Student: The target is the cell filamentation protein Fic from Corynebacterium, possibly a single domain of it.

Target sequence: MSVEHLLLIAREFCRLYRVRIVSFAALAAAAGASTASVEGIPIYGTRQESAAALENVLRAVPALNAKNEEFAHFCAQVYLSVTEVM

Starting nanobody, numbered sequentially: EVQLVESGGGLVQPGGSLRLSCAASGRLSNVIFFGWFRQAPGKGRELVASIFVSDGTTYYPDSVEGRFTISRDNAKRMVYLQMNSLRAEDTAVYYCAALRFSPEDGFYDYWGQGTQVTVSS

In silico complex, binder last:
Amino acid sequence: MSVEHLLLIAREFCRLYRVRIVSFAALAAAAGASTASVEGIPIYGTRQESAAALENVLRAVPALNAKNEEFAHFCAQVYLSVTEVM
Amino acid sequence: EVQLVESGGGLVQPGGSLRLSCAASGRLSNVIFFGWFRQAPGKGRELVASIFVSDGTTYYPDSVEGRFTISRDNAKRMVYLQMNSLRAEDTAVYYCAALRFSPEDGFYDYWGQGTQVTVSS
């Protein structure tokens, strides 16, 4: 998942749940974790593993002023909805 | 392309219960969650319950947790909001909503026309 897509998701969540983004660095870290690789080989072999990595970073490194657990789950669900439709 | 129709609103005394229904039709395959929002006079819309399509995870704000329950009947394409222990503060128009996402178009919200809930003695 790109930082740009994750920012789009964060803006929508903040609109619906009435919260604010407080750390763009946290969003970048979560996006990077979801696409992590070693020597060009992806660390995560399944979409579920990549979604879990995204969710775990967002829980551990809060991007929002509140509702970060809910946000982490929301992001994982949006990620899975896109990759499964393909 | 998604159509939502709410029903079940009305007048109820404090402490009473109501069950709202939302009939969903159209292209539901890309819907990621359903939610209930409410809007009191002079206020913005407030999310009061949501349910994710894929895993059934629910969310409620503190103001309604323990009193409101969202559920789905996927076979009937229905979304419900059970509201118990109603208070005057719950008076609002209640909207059913569906949230859809695609990489090409981003998010798209679908809304019903709303159903009035009035809690008054």

Tutor: All structures and effects here come from computation and interface scores, not from experiment.

Student: What does F107D do?

Tutor: It is predicted to be strongly deleterious. The binder's Phe107, in CDR3, rests against the target's Ile9, Glu12, Phe74 and Val78. With aspartate, no reliable binding mode emerges, probably because a short acid replaces a large nonpolar surface and brings negative charge toward Glu12.

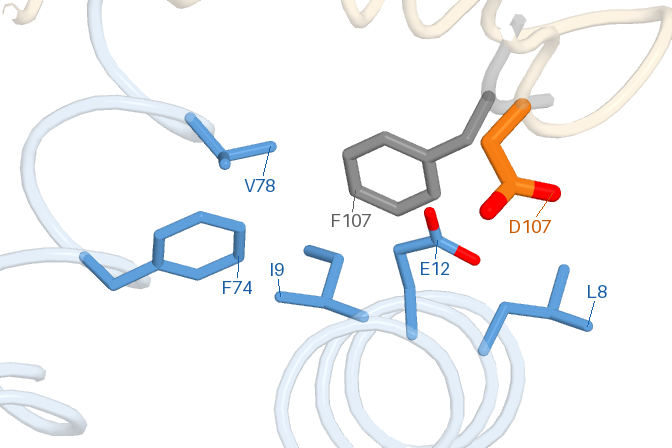
F107D beside target Leu8, Ile9, Glu12, Phe74 and Val78, with the old side chain gray, the new one orange and target residues blue. In every panel, a dashed line is a polar contact in that particular model; the description keeps to bonds found in a majority of the models.

Student: And S54G/D55Q/F101L?

Tutor: This design badly underperforms in silico, and its placement is uncertain. In CDR2, Ser54 and Asp55 normally hydrogen-bond to the target's Gln77 and His73, respectively, while Phe101 in CDR3 covers target Leu8, Val78 and Val82. Polar and nonpolar contacts are altered together, so their effects can't be separated.

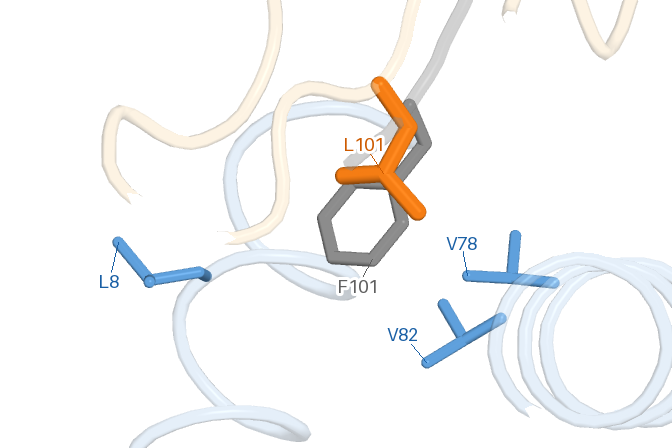
F101L with target Leu8, Val78 and Val82.

Student: How does S54G/T57V/S102T fare?

Tutor: It is predicted to be beneficial and becomes the baseline. Gly54 gives up serine's hydrogen bond and only grazes the target's Gln77. Val57 in CDR2 leans on target His73 as threonine did, and CDR3 position 102 makes no lasting contact either way. The contacts don't explain the gain, but the Ser54 bond appears dispensable.

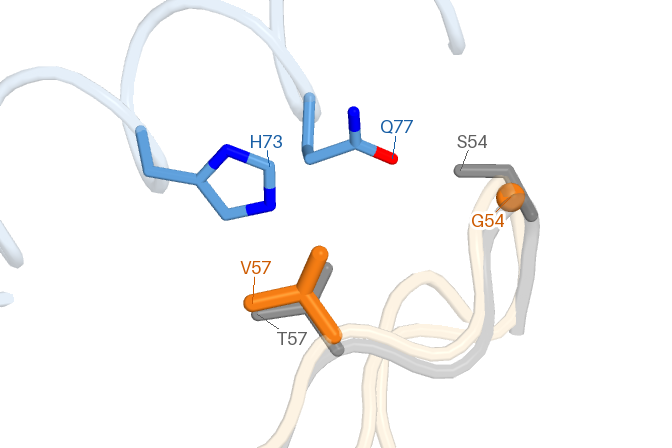
T57V and S54G with target His73 and Gln77.

Student: What about V57Y/F107K/D109E?

Tutor: It is expected to be a much weaker binder. Tyr57 still meets the target's His73, and Glu109 in CDR3, like aspartate, forms a salt bridge with target Arg15 while sitting near the like-charged Glu12. Lys107, however, loses all the ring's packing, and binder Phe101 leaves target Val82. The uncovered hydrophobic patch is a plausible cause, though not an isolated one.

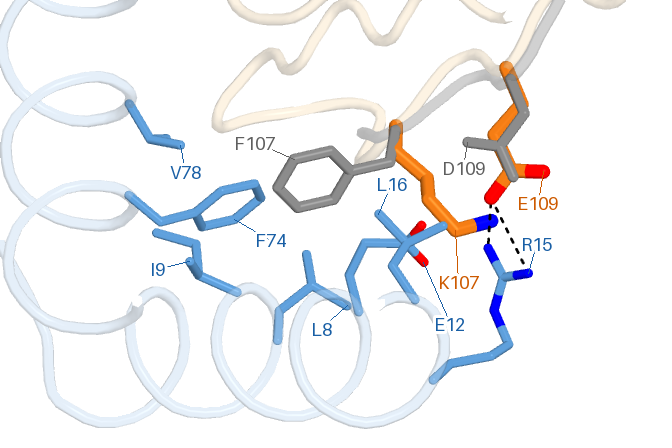
F107K and D109E with target Leu8, Ile9, Glu12, Arg15, Leu16, Phe74 and Val78.

Student: What happens with F52W/Y59F/L99T?

Tutor: It is far inferior by the score, with no dependable model of the complex. In the baseline, Phe52 in CDR2 lies against the target's His73, Phe74 and Gln77. Tyr59, also in CDR2, contacts target Tyr17 and Glu70 and hydrogen-bonds to Lys67, while Leu99 in CDR3 touches target Glu12, Leu16 and Phe74. A bulkier ring, a missing hydroxyl or a smaller, more polar residue could each contribute.

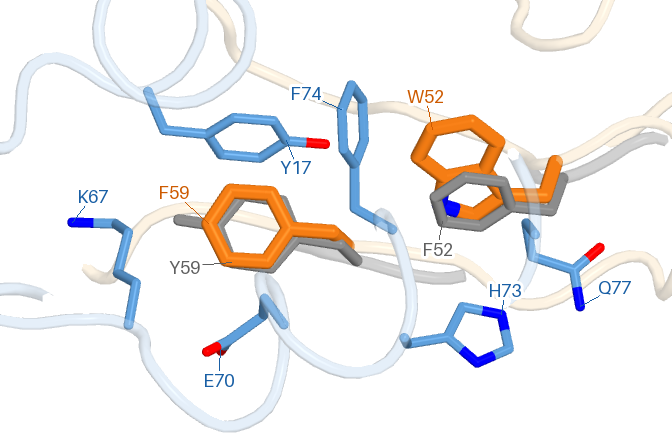
F52W and Y59F with target Tyr17, Lys67, Glu70, His73, Phe74 and Gln77.

Student: What is the effect of I32R?

Tutor: The mutation is predicted to destabilize the complex severely. Ile32 in CDR1 sits against the target's Phe74, and the arginine variant can't be placed with confidence. A long, charged side chain presumably fits poorly beside that nonpolar ring.

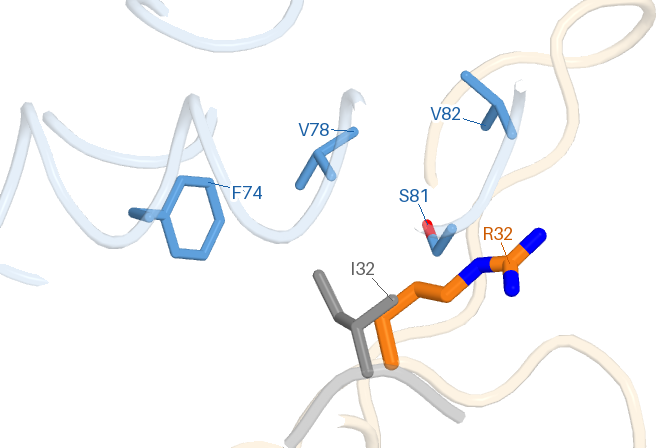
I32R with target Phe74, Val78, Ser81 and Val82.

Student: And S50I/F101W/F107S?

Tutor: It underperforms by a wide margin in silico, with no trustworthy binding mode. Isoleucine can't supply the hydrogen bond from Ser50, in CDR2, to the target's Tyr17. Tryptophan adds bulk where Phe101 meets target Val78 and Val82, and serine removes the broadly contacting Phe107 ring. Any of these might be responsible.

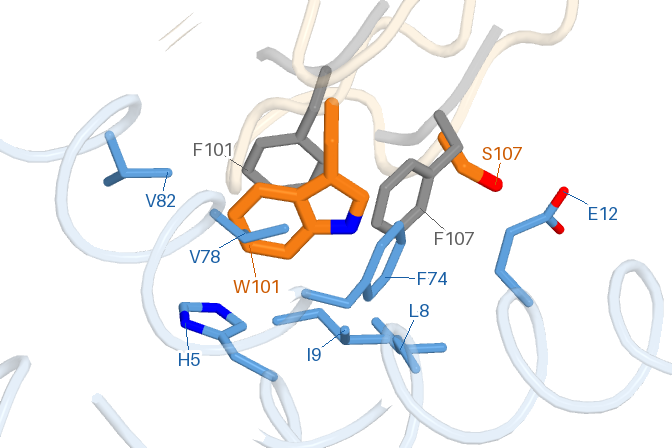
F101W and F107S with target His5, Leu8, Ile9, Glu12, Phe74, Val78 and Val82.

Student: How does N30V/F52I/D109W compare?

Tutor: It is expected to be a weaker binder than the baseline. Position 30 in CDR1 stays off the target. Ile52 retains the target's Phe74 and Gln77 but misses His73. Trp109 trades the Arg15 salt bridge for a hydrogen bond to target Glu12 and packing against Leu16. Binder Ile32, Asp55 and Tyr59 also lose contacts, so the gains at 109 may simply be outweighed.

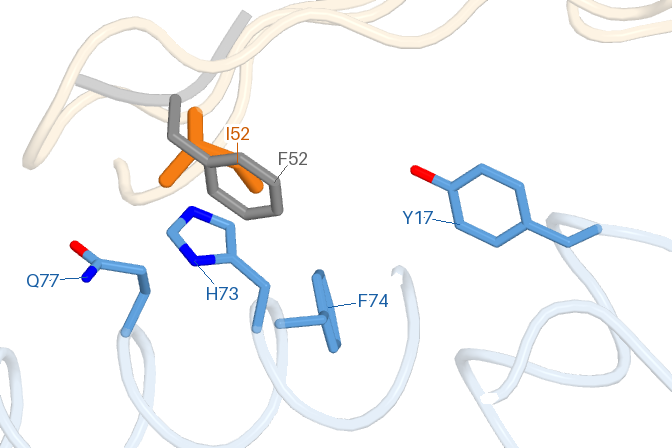
F52I with target Tyr17, His73, Phe74 and Gln77.

Student: What does S50H do alone?

Tutor: It is predicted to be neutral, so the baseline keeps serine. His50 preserves the hydrogen bond to the target's Tyr17 and also presses against it. Meanwhile, binder Leu99 loses target Glu12 and Leu16, and binder Ile32 shifts from target Phe74 to Val78. The gains and losses may cancel.

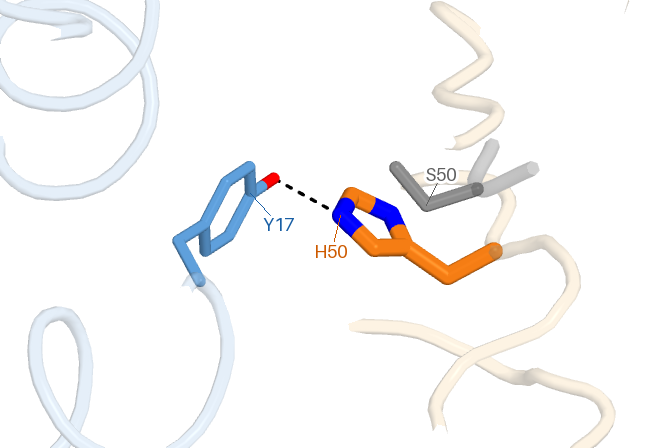
S50H with target Tyr17.

Student: And V57P?

Tutor: By the score, it is far inferior. Proline still touches the target's His73, but binder Asp55 loses the hydrogen bond it makes to target Gln77 in the baseline. Binder Leu99 and Phe107 also come away from target Leu16 and Val78, respectively. Proline's constrained backbone may distort CDR2 and shift the whole fit.

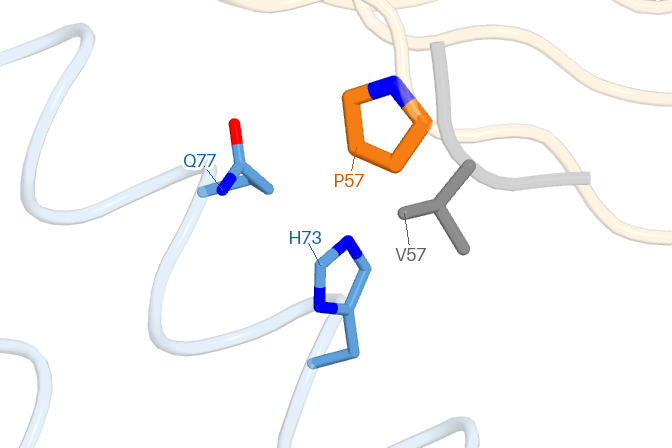
V57P with target His73 and Gln77.

Student: What about D55K?

Tutor: A much weaker binder is expected. Asp55 hydrogen-bonds to the target's His73 and Gln77, whereas lysine finds no stable partner. The binder's Phe52 and Val57 lose His73 too. This suggests that the short carboxylate, which can accept hydrogen bonds as lysine's ammonium group cannot, helps hold CDR2 against this helix.

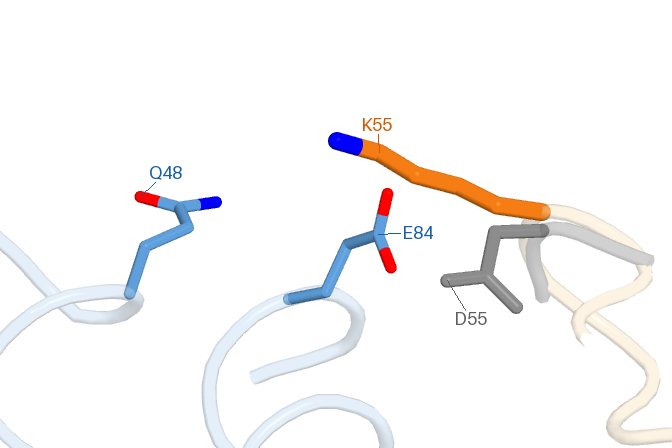
D55K with target Gln48 and Glu84, the old binder overlaid on the new pose.

Student: How does D55G/Y59W/F107Y do?

Tutor: It is predicted to be highly deleterious, and the binder's position becomes uncertain. Glycine removes Asp55's hydrogen-bonding side chain, tryptophan replaces the Tyr59 that reaches the target's Tyr17, Lys67 and Glu70, and Tyr107 adds a hydroxyl at a largely nonpolar patch. This combination can't tell us whether tyrosine alone would be tolerated there.

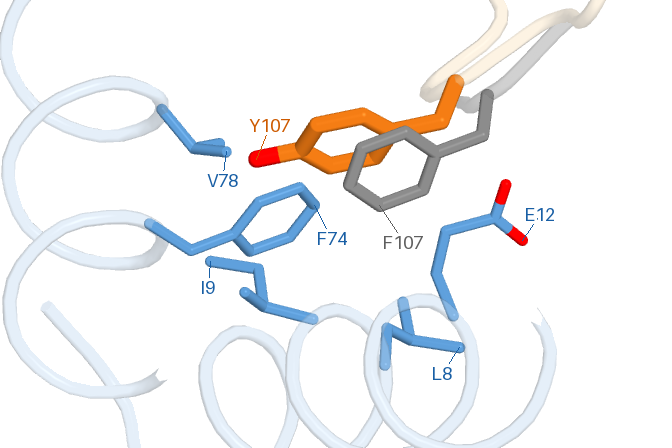
F107Y with target Leu8, Ile9, Glu12, Phe74 and Val78, the variant overlaid on the earlier design's pose.

Student: What happens with D109K?

Tutor: It outperforms the baseline in silico and replaces it. Asp109 pairs with the target's Arg15 but lies close to the negative Glu12. Lysine instead forms a salt bridge with Glu12 and lies against target Leu16. Binder Leu99 loses those same residues, while binder Ile32 gains target Val78. Turning repulsion into attraction, with added nonpolar contact, probably more than repays the lost Arg15 pairing.

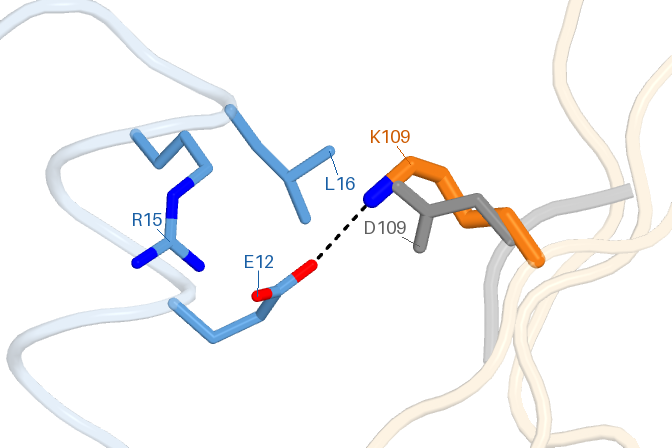
D109K with target Glu12, Arg15 and Leu16.

Student: And F33Y/D55Y/K109E?

Tutor: These mutations are predicted to destabilize the complex greatly. In CDR1, Tyr33 keeps phenylalanine's contact with the target's Phe74 but loses Leu16. Tyr55 gives up the hydrogen bond to target His73 and merely brushes Gln48. Glu109 loses lysine's salt bridge and Leu16 contact, and puts like charge beside Glu12 again. All these losses could matter.

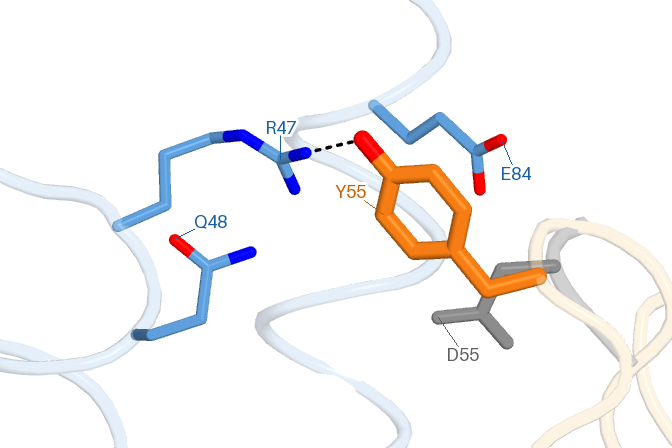
D55Y with target Arg47, Gln48 and Glu84, the old binder overlaid on the new pose.

Student: What about F33N/F101H/T102V?

Tutor: It underperforms heavily in silico. Asn33 loses the target's Leu16 and Phe74, His101 loses Val78 and Val82, and position 102 remains unengaged. Binder Phe107 and Tyr108 pick up Leu16, but binder Pro103 slips off Val82. The more polar replacements seem ill-suited to these hydrophobic surfaces, although neither is tested alone.

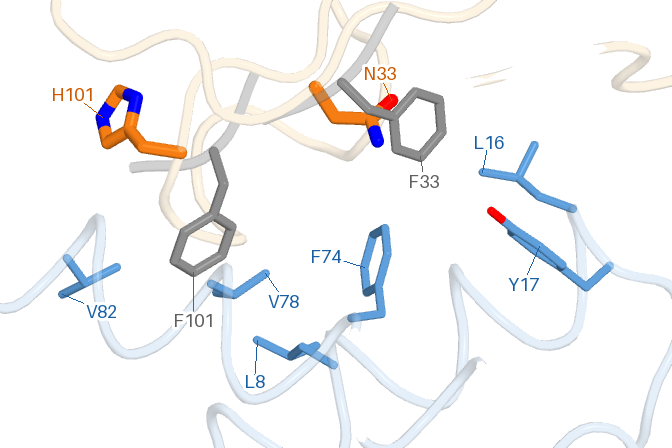
F101H and F33N with target Leu8, Leu16, Tyr17, Phe74, Val78 and Val82.

Student: How does L28F/S50H/P103F fare?

Tutor: It is superior by the score and becomes the baseline. Phe103 in CDR3 keeps proline's contact with the target's Val82 and extends to His5. His50 hydrogen-bonds to target Tyr17, which serine only skims in the preceding baseline, while CDR1 position 28 has no persistent contact either way. Some contacts go, including those of framework Arg45 with target Arg18 and framework Leu47 with Tyr17. The larger ring at 103 may help, but it isn't isolated, and the earlier neutral S50H had a different background.

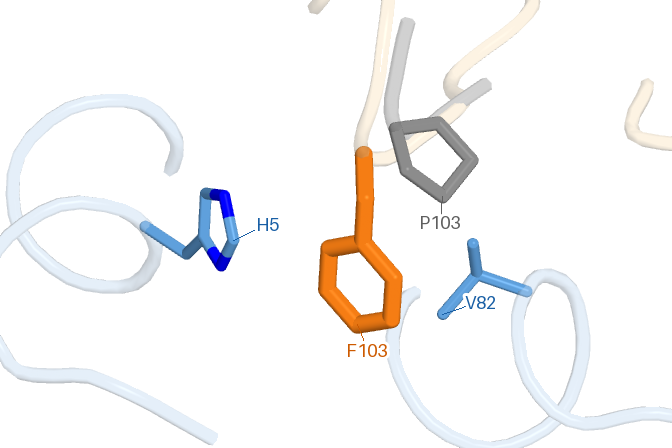
P103F with target His5 and Val82.

Student: What does D55Q do alone?

Tutor: It is predicted to be deleterious. Aspartate hydrogen-bonds to the target's His73 and Gln77, while glutamine makes only a glancing contact with Gln77. Polarity alone seems insufficient here, and aspartate's length or charge probably matters.

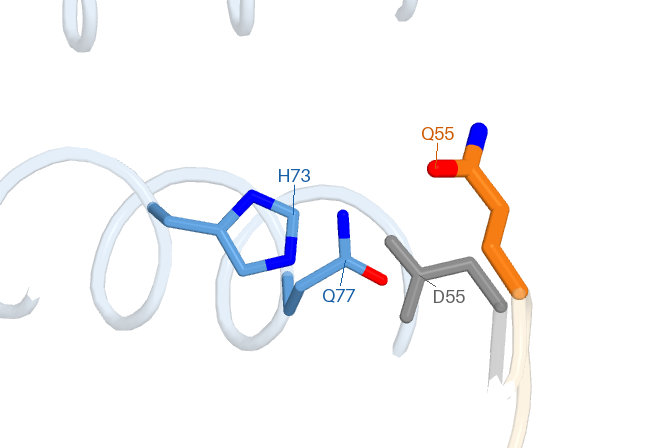
D55Q with target His73 and Gln77.

Student: And I32D/F52R/F103Y?

Tutor: It is expected to be a far weaker binder, with no convincing placement on the target. Ile32, now against the target's Val78, and Phe52, against His73, Phe74 and Gln77, both become charged. Phe103 gains a hydroxyl near target His5 and Val82. Burying charges is a likely problem, though the individual effects are unresolved.

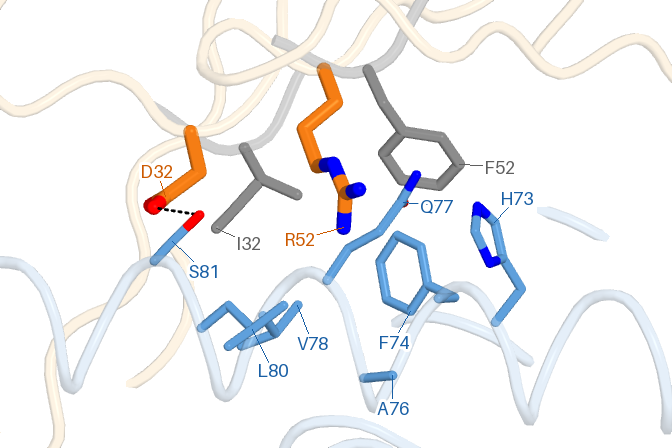
F52R and I32D with target His73, Phe74, Ala76, Gln77, Val78, Leu80 and Ser81.

Student: Which design is best overall?

Tutor: The one carrying L28F/S50H/S54G/T57V/S102T/P103F/D109K. It far outperforms the starting nanobody in silico, and its interface is predicted with confidence.

Final sequence: EVQLVESGGGLVQPGGSLRLSCAASGRFSNVIFFGWFRQAPGKGRELVAHIFVGDGVTYYPDSVEGRFTISRDNAKRMVYLQMNSLRAEDTAVYYCAALRFTFEDGFYKYWGQGTQVTVSS

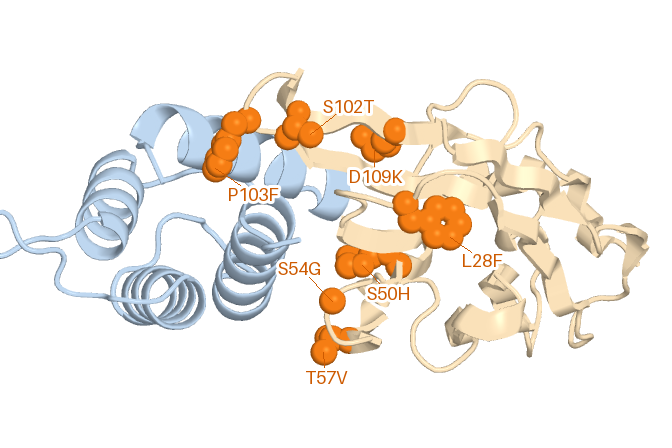
The whole final complex, with the target pale blue, the binder pale orange and side chains that differ from the start as orange spheres.

Student: What does this target want from a binder?

Tutor: The predictions favor hydrophobic cover for its helices, especially target Ile9, Leu16, Phe74, Val78 and Val82. The binder supplies this through phenylalanines at 33, 52, 101 and 107, supported by Ile32, Phe37 and Leu99, with Phe103 extending to target His5. Single mutations give the clearest evidence for keeping Ile32 and Phe107, whereas support for the other rings comes from contacts and combined changes.

Around that core, the predictions favor aspartate at binder position 55 for the target's His73 and Gln77, and lysine at 109 for Glu12, even with the positive Arg15 nearby. Target Tyr17 suits a hydrogen-bonding serine or histidine at 50, with binder Tyr59 alongside.

They disfavor charges at 32 or 107, proline at 57, and lysine or glutamine at 55. Designs that shrink the core rings or make them polar also fare poorly, so the safer predicted choice is to keep those side chains large and nonpolar.